Nanobody against the Aeromonas hydrophila RNase P protein: interface mutation notes

The starting design was a nanobody (VHH) of 121 residues, modelled against the ribonuclease P protein component of Aeromonas hydrophila subsp. hydrophila. This protein is part of the enzyme that trims the 5' ends of precursor tRNAs, and the sequence used may be only one domain of it. Every pose and every effect below was computed with a structure prediction model, and nothing here has been tested at the bench. Residues are numbered sequentially along each chain as shown.

Target: MPTQHTFSRELRLLTPEHFKRVFAEPVRAASPQITLLACPNTLEHPRLGLAVPKKALKRAVWRNRVKRVVRESFRLNQANLPAIDIVVIAKAGVKEMDNEELFKLLEKLWRTLSRRCNG

Starting nanobody: QVQLQESGGGLVQAGGSLRLSCAASGRTDSIYAMGWFRQAPGKEREFVAAILLSDGLTNYADSVKGRFTISRDNAKNTVYLQMNSLKPEDTAVYYCAAASFGRPLANADYWGQGTQVTVSS

Predicted structure:
């Protein structure tokens, strides 16, 4: 059982089938800038997948920043998340947010997602 | 409230097979995952297998992969553990567990009373 905030391969959605399961009938938490989709898993921890499309964020530096912030936020919050597979979908509005704003948004969204997974 | 009732345990020779059942009753609409843990004397309870009731996704401990199969019958609110090629090391009390959405089975909401499986040489 992990006792630290790490982000190893077992915490990632890696295959198209992993993503397909999430997209089938997801629990949803969203803002204008970011949508979270989730489904239950059979593990003892959450997993994270990223969807940061070029259509939403045309420049690689924008996409890489969002990915980095999302991964770090997940790493720091994973102990408070249920055993769910989560896809984070970035939308164009995220480029207008600085890192502090994005971290605060993600913390709110993790809480909303967890609440909606409970019912 | 959910009640879990295990059955199918017993004594079997090494190399043999057993099929465990776990029937859930009560307010079962809150259950999203079911699975099996086992505990041998003097050891900690360990994970064996899990299944999601929604789509049938499974997970197995490395020690049982290829030998044990978990399955479900949602109409009967029952999960099964088919145990093949049994070894003396599989001797344990097997517990059924059931969990609400997103709760890891190690911290499951509901646990059965356990059924003894004994594998003799």

In the starting model, the nanobody sat on the target with CDR2 and CDR3. In CDR2, L52 lay against target P40, N41 and T42, while L57 covered target R21 and T42. D55 formed a salt bridge with target R21, and the side chain of N59 hydrogen-bonded to the backbone of target T42. In CDR3, F101 rested on target V27, P40 and C117, and P104 on target E44 and A83. The backbones of G102 and A106 hydrogen-bonded to target A83 and E44, respectively. This design was the first template; each mutant below was compared with the template of the moment, and replaced it only where stated.

1. L105N, in CDR3: probably a much worse binder. The template was kept. L105 had only a slight contact with target E44, and the mutant gave no pose that could be trusted. The mutation swapped a nonpolar side chain for a polar one, which may not have suited this stretch of the loop, but so small a contact does not explain so large a predicted loss.

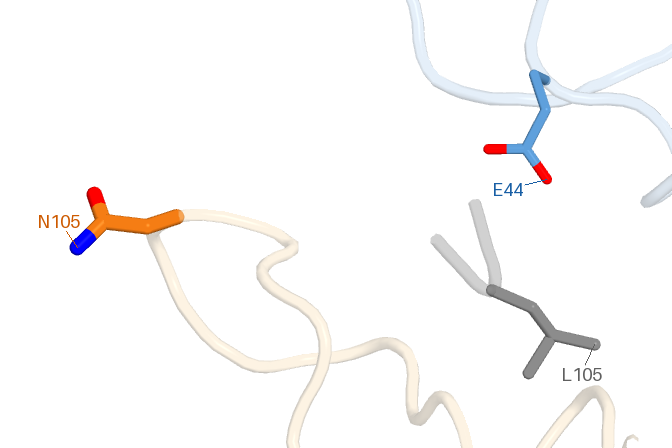
Close-up of L105N laid onto the earlier design's pose, near target E44, with the old side chain in gray, the new one in orange and the target in blue. In every panel, a dashed line is a polar contact in that particular model; the text goes by what most predictions agree on, which may be fewer bonds.

2. L52V and L57I, both in CDR2, on the target: probable large impairment. The template stayed. The two leucines had covered target P40, N41, T42 and R21, and the model no longer placed either replacement reliably. Both new side chains were still nonpolar, so a change of size or shape is the likelier reason. The pair does not show which mutation mattered more.

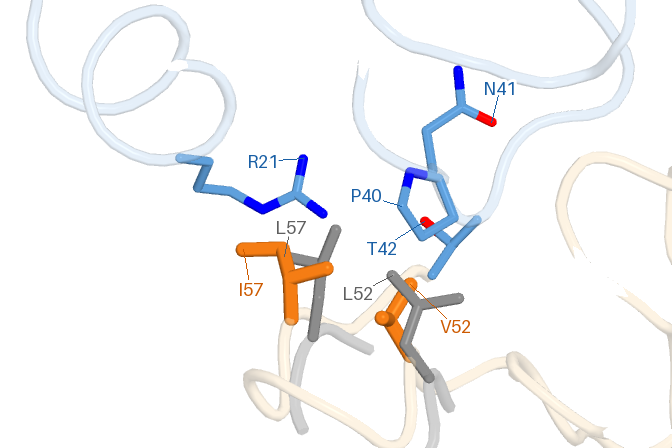
Close-up of L52V and L57I, with target residues R21, P40, N41 and T42.

3. It seems that the mutant carrying D55E, F101W and A106R would bind the target less strongly than the template, which was kept. Before the change, D55 bridged to target R21, F101 rested on target V27, P40 and C117, and the backbone of A106 hydrogen-bonded to target E44. None of these could be read with confidence afterwards. Tryptophan and arginine are both much bulkier than the residues they replaced, which may have strained the fit, but the blame cannot be divided among the three.

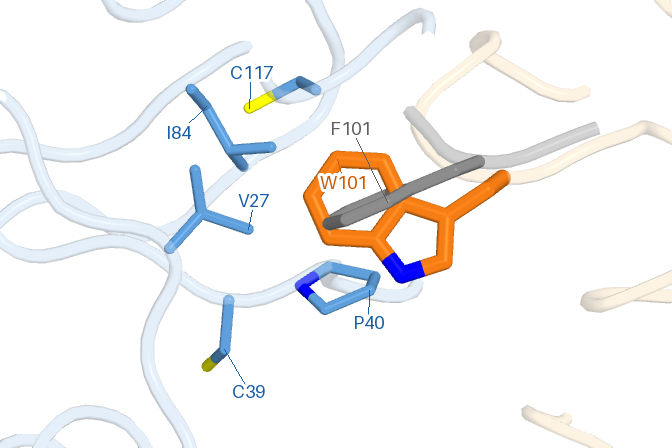
Close-up of F101W, with target residues V27, P40, I84 and C117.

4. With L57Q in place, predicted binding fell sharply, and the template was left alone. This was a single mutation, so the effect belongs to position 57. Leucine had lain against target R21 and T42; glutamine is of similar length but polar, and probably made a poorer nonpolar cover. The model offered no dependable pose for it.

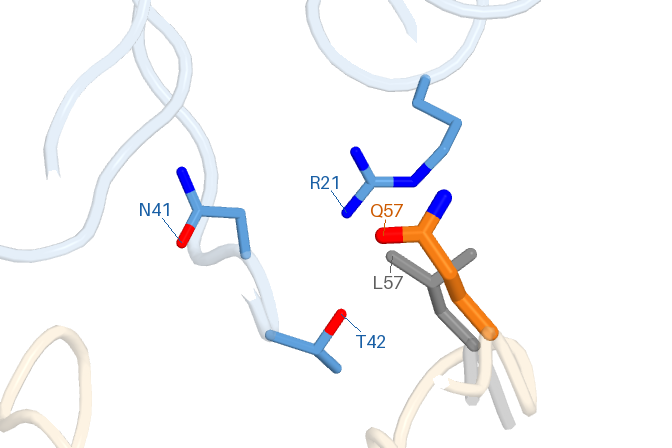
Close-up of L57Q, with target residues R21, N41 and T42.

5. Predicted affinity for the target following A33I, with the template as reference, increased. The mutation was carried forward. A33, in CDR1, had no lasting contact with the target, whereas I33 packed against target T42. The larger nonpolar side chain probably filled space that alanine had left open, and as the only change it can take the credit.

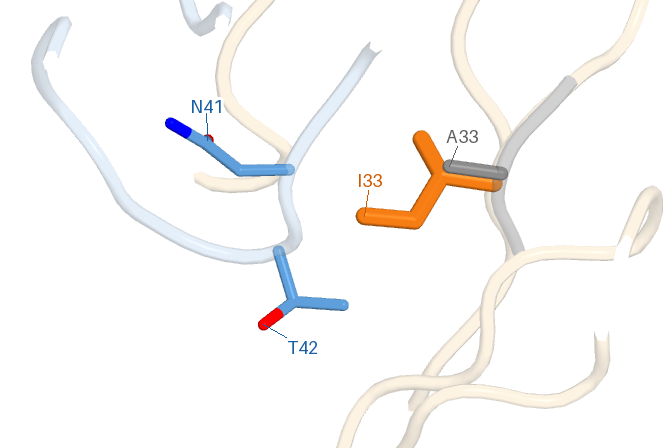
Close-up of A33I, with target residues N41 and T42.

6. In the model, T58I, P104R and A106S together rendered the binder stickier toward the target, and all three entered the template. P104 had only packed on target E44 and A83. The side chain of R104 hydrogen-bonded to the backbones of target E44, Q78 and L81, and still lay against E44. S106 kept the backbone hydrogen bond to target E44 and added one from its side chain. Position 58 stayed at the edge of target T42. Some contacts went: L57 came off target R21, and G102 lost its backbone pairing with target A83. The new polar contacts probably outweighed these losses, though the three mutations were not separated.

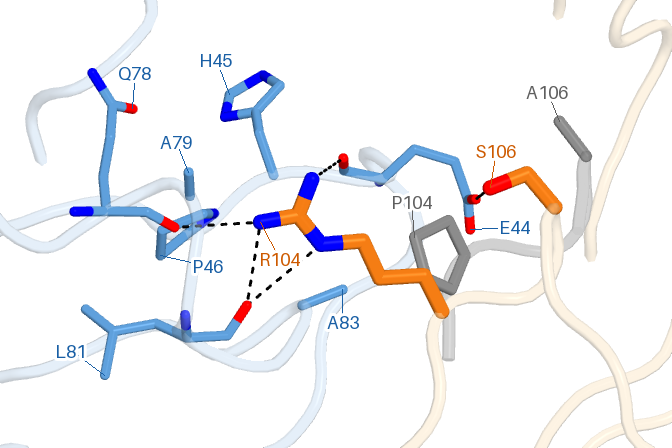
Close-up of P104R and A106S, with target residues E44, Q78, L81 and A83.

7. I31V in CDR1 with G102A in CDR3: probably a better binder, and both were carried forward. Position 31 had no steady target contact before or after. G102 had been only loosely near target P82, C117 and N118; A102 packed on target P40 and C117, and its backbone again hydrogen-bonded to that of target A83. R104 also came to rest on A83, while Y32 left target P40 and F101 left target I84. Alanine's small nonpolar side chain is a plausible reason for the gain, but I31V was not tested apart from it.

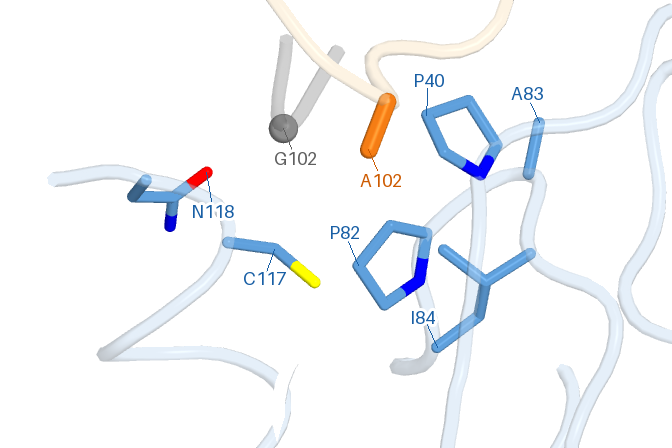
Close-up of G102A, with target residues P40, A83 and C117.

8. N107E, in CDR3, on the target: probable wash. The template was kept. Neither asparagine nor glutamate at 107 had a steady contact with the target, which fits the flat result. The one recorded shift was that R104 no longer packed on target A83.

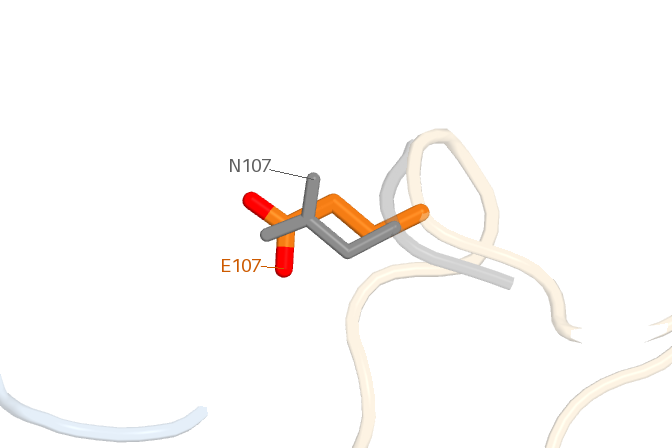
Close-up of N107E, where no target residue is near enough to be drawn.

9. It seems that the mutant with L52S, I58T, S100G and N107E would bind the target more strongly than the template, and all four were carried forward. I58T restored the original threonine. The contacts do not explain the gain. S52 kept only a loose contact with target T42 where L52 had packed on target P40, and R104 lost its hydrogen bond to the backbone of target Q78 and its packing on A83. Against that, L57 settled back onto target R21. Positions 100 and 107 touched nothing on the target. N107E had looked neutral alone, so the gain probably came from the other mutations or from the combination.

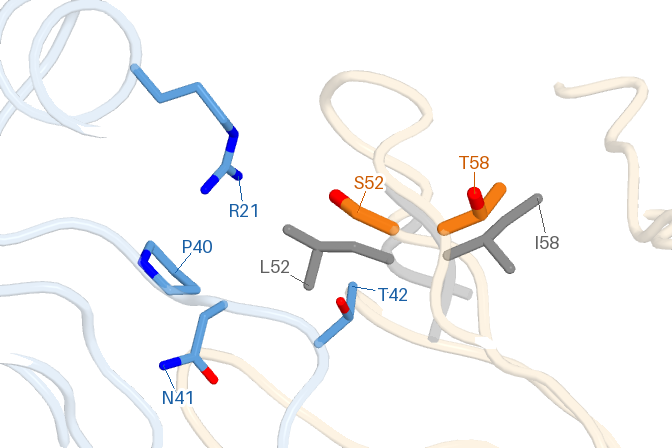
Close-up of L52S and I58T, with target residues R21, P40, N41 and T42.

10. With I33T, F101I and R104S in place, predicted binding fell sharply; the template was retained. T33 kept only a loose hold near target N41 and T42. I101 still packed on target P40 but lost V27 and C117. S104 hydrogen-bonded to target E44 but no longer reached the backbone of L81. Each new side chain was smaller than the old one, so lost reach and coverage may explain the drop, shared among the three in unknown proportion. Y32 regained target P40, evidently without making up the difference.

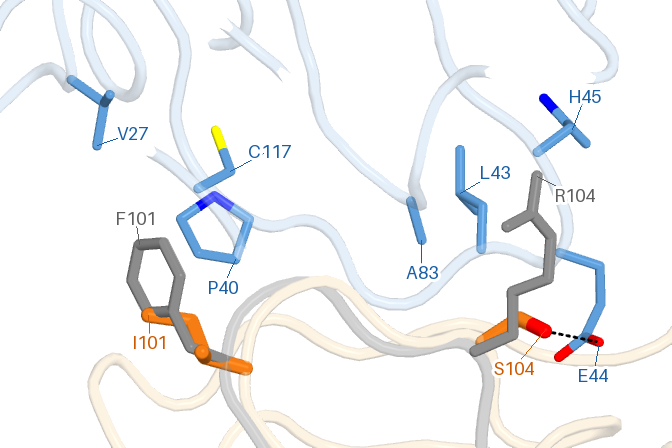
Close-up of F101I and R104S, with target residues V27, P40, E44 and C117.

11. Predicted affinity for the target following L105N, with the improved template as reference, decreased greatly, and the mutation was not kept. By this stage the backbone of L105 hydrogen-bonded to target E44. With asparagine, the pose was again unreliable. A backbone bond does not depend directly on the side chain, so the loss may reflect a need for a nonpolar residue here, though the contacts do not prove it.

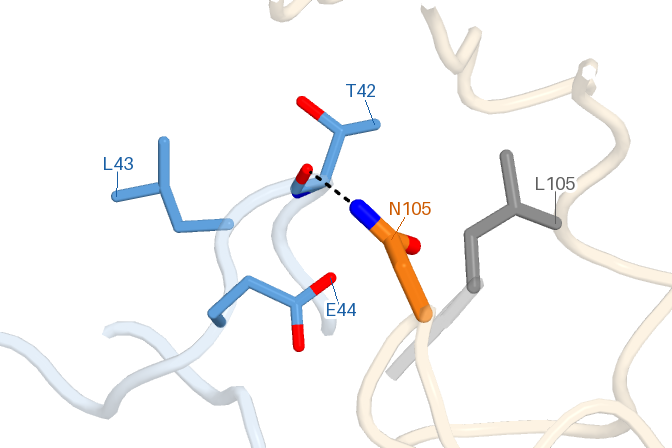
Close-up of L105N on the later template, with target residues T42, L43 and E44.

12. In the model, D55E, R104L and S106T together rendered the binder far less sticky toward the target, so the template stood. E55 kept the salt bridge with target R21, and T106 kept both hydrogen bonds to target E44. L104 packed on target E44 and A83 but lost arginine's hydrogen bonds to the backbones of E44 and L81. That loss of polar contact is the clearest suspect, although the three mutations were tested only together.

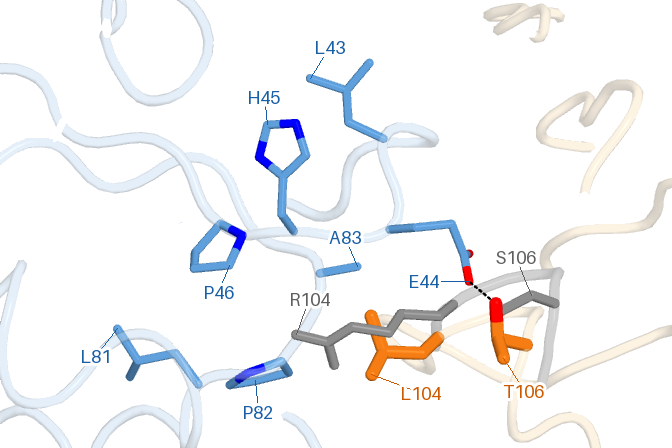
Close-up of R104L and S106T, with target residues E44, L81 and A83.

13. S52E, L57D and A102T: probably a much worse binder. The template was unchanged. L57 had covered target R21 and T42, A102 had packed on target P40 and C117, and S52 had sat loosely by T42. No trustworthy placement remained for any of the three. Two of the mutations added negative charge, one of them in place of a nonpolar contact, which may have been costly, but the share of each is unknown.

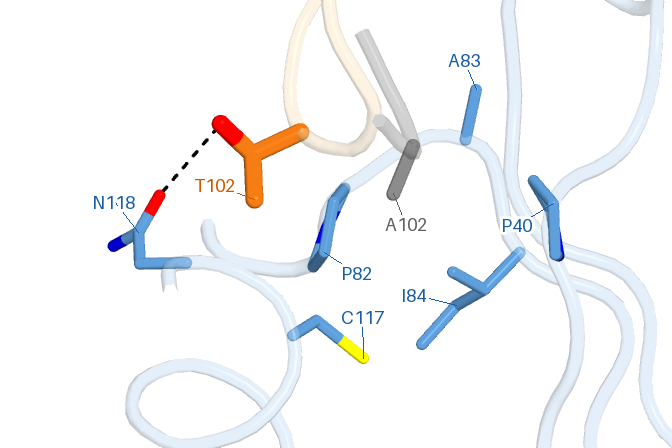
Close-up of A102T, with target residues P40, P82, A83 and C117.

14. D55G and F101V on the target: probable impairment. Neither was carried forward. Glycine has no side chain to bridge to target R21, and V101 held only target P40, giving up V27 and C117. Y32 returned to target P40 and R104 to the backbone of target Q78, but these gains apparently did not compensate. Lost charge and lost aromatic surface are both likely reasons.

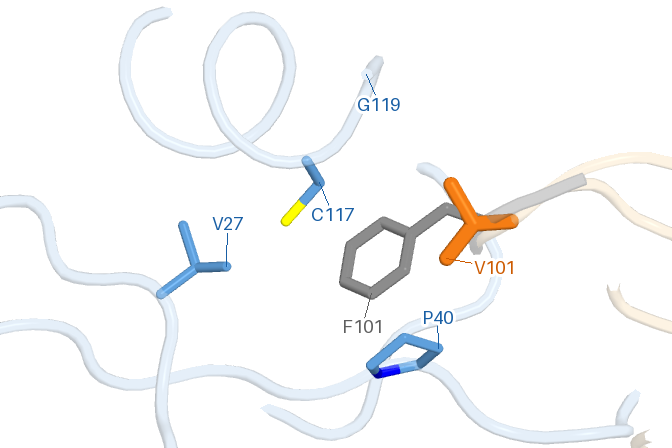
Close-up of F101V, with target residues V27, P40 and C117.

15. It seems that the D55L mutant would bind the target less strongly than the template, which was kept. L55 still packed on target R21, but the salt bridge was gone. As a single mutation it isolates the effect: nonpolar contact probably did not replace the attraction between opposite charges.

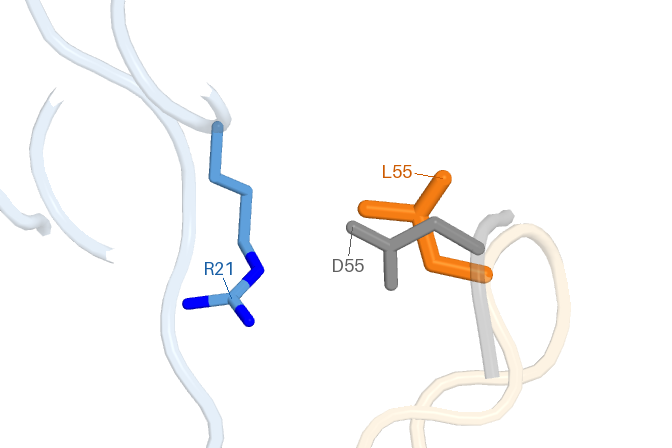
Close-up of D55L, with target residue R21.

16. With N59I, R104L and S106W in place, predicted binding fell sharply, and the template was not changed. N59 had packed on target T42 and hydrogen-bonded to its backbone, R104 had bonded to the backbones of target E44 and L81, and S106 had bonded to E44. The model could not place the replacements reliably. All three gave up polar side chains that had been making hydrogen bonds, a likely reason for the drop, though not one that can be assigned to a single position.

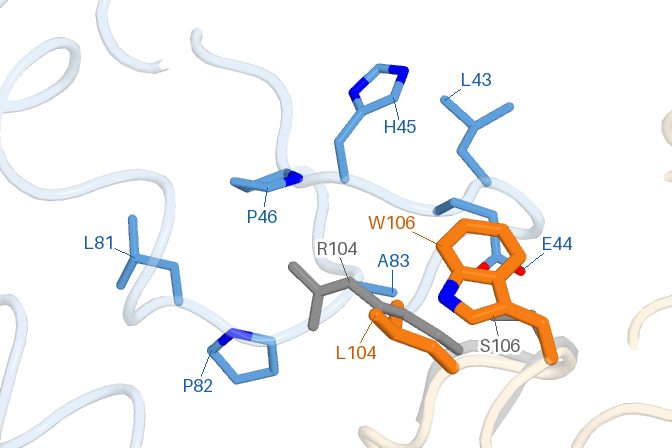
Close-up of R104L and S106W laid onto the earlier design's pose, with target residues E44, L81 and A83.

The overall best was therefore the template from mutant 9, predicted to bind far better than the starting design. Relative to the start it carries I31V, A33I, L52S, S100G, G102A, P104R, A106S and N107E.

Final nanobody: QVQLQESGGGLVQAGGSLRLSCAASGRTDSVYIMGWFRQAPGKEREFVAAISLSDGLTNYADSVKGRFTISRDNAKNTVYLQMNSLKPEDTAVYYCAAAGFARRLSEADYWGQGTQVTVSS

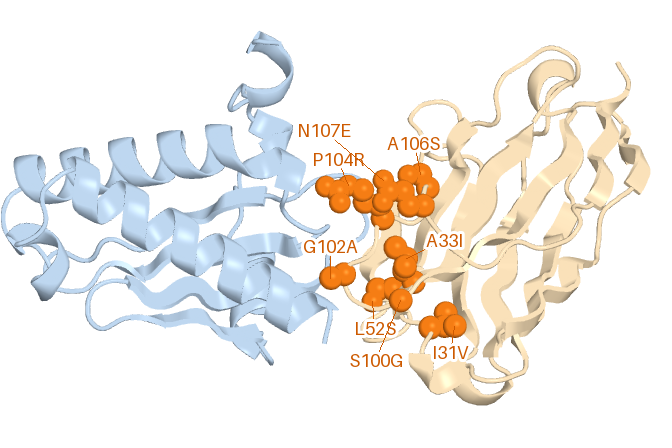
The whole final complex, with the target in pale blue, the binder in pale orange and the side chains that differ from the start as orange spheres.

What this target wants from a binder, as far as the predictions go, is a mix of nonpolar cover and well-placed polar contacts. Near target R21 and T42, they favor an acidic residue at 55, since D55L alone was worse, and leucine at 57, since L57Q alone was much worse. Isoleucine at 33 adds nonpolar cover on T42, and asparagine at 59 holds that residue's backbone, although N59 was changed only once and in company. Over target V27, P40 and C117, phenylalanine at 101 looks best: tryptophan, isoleucine and valine all appeared in weaker mutants, but never alone. A small alanine at 102 suits the neighboring spot beside P40 and C117.

Around target E44, the predictions favor a long side chain at 104 that can hydrogen-bond, a small hydroxyl residue at 106, and leucine at 105, where asparagine failed on two templates. Serine at 52 was tolerated within a better combination, and 107 seems to matter little. The things to avoid are losing the charge at 55, putting polar residues at 57 or 105, and trading the arginine at 104 for a side chain that cannot hydrogen-bond, with the caution that this last lesson comes only from grouped mutations.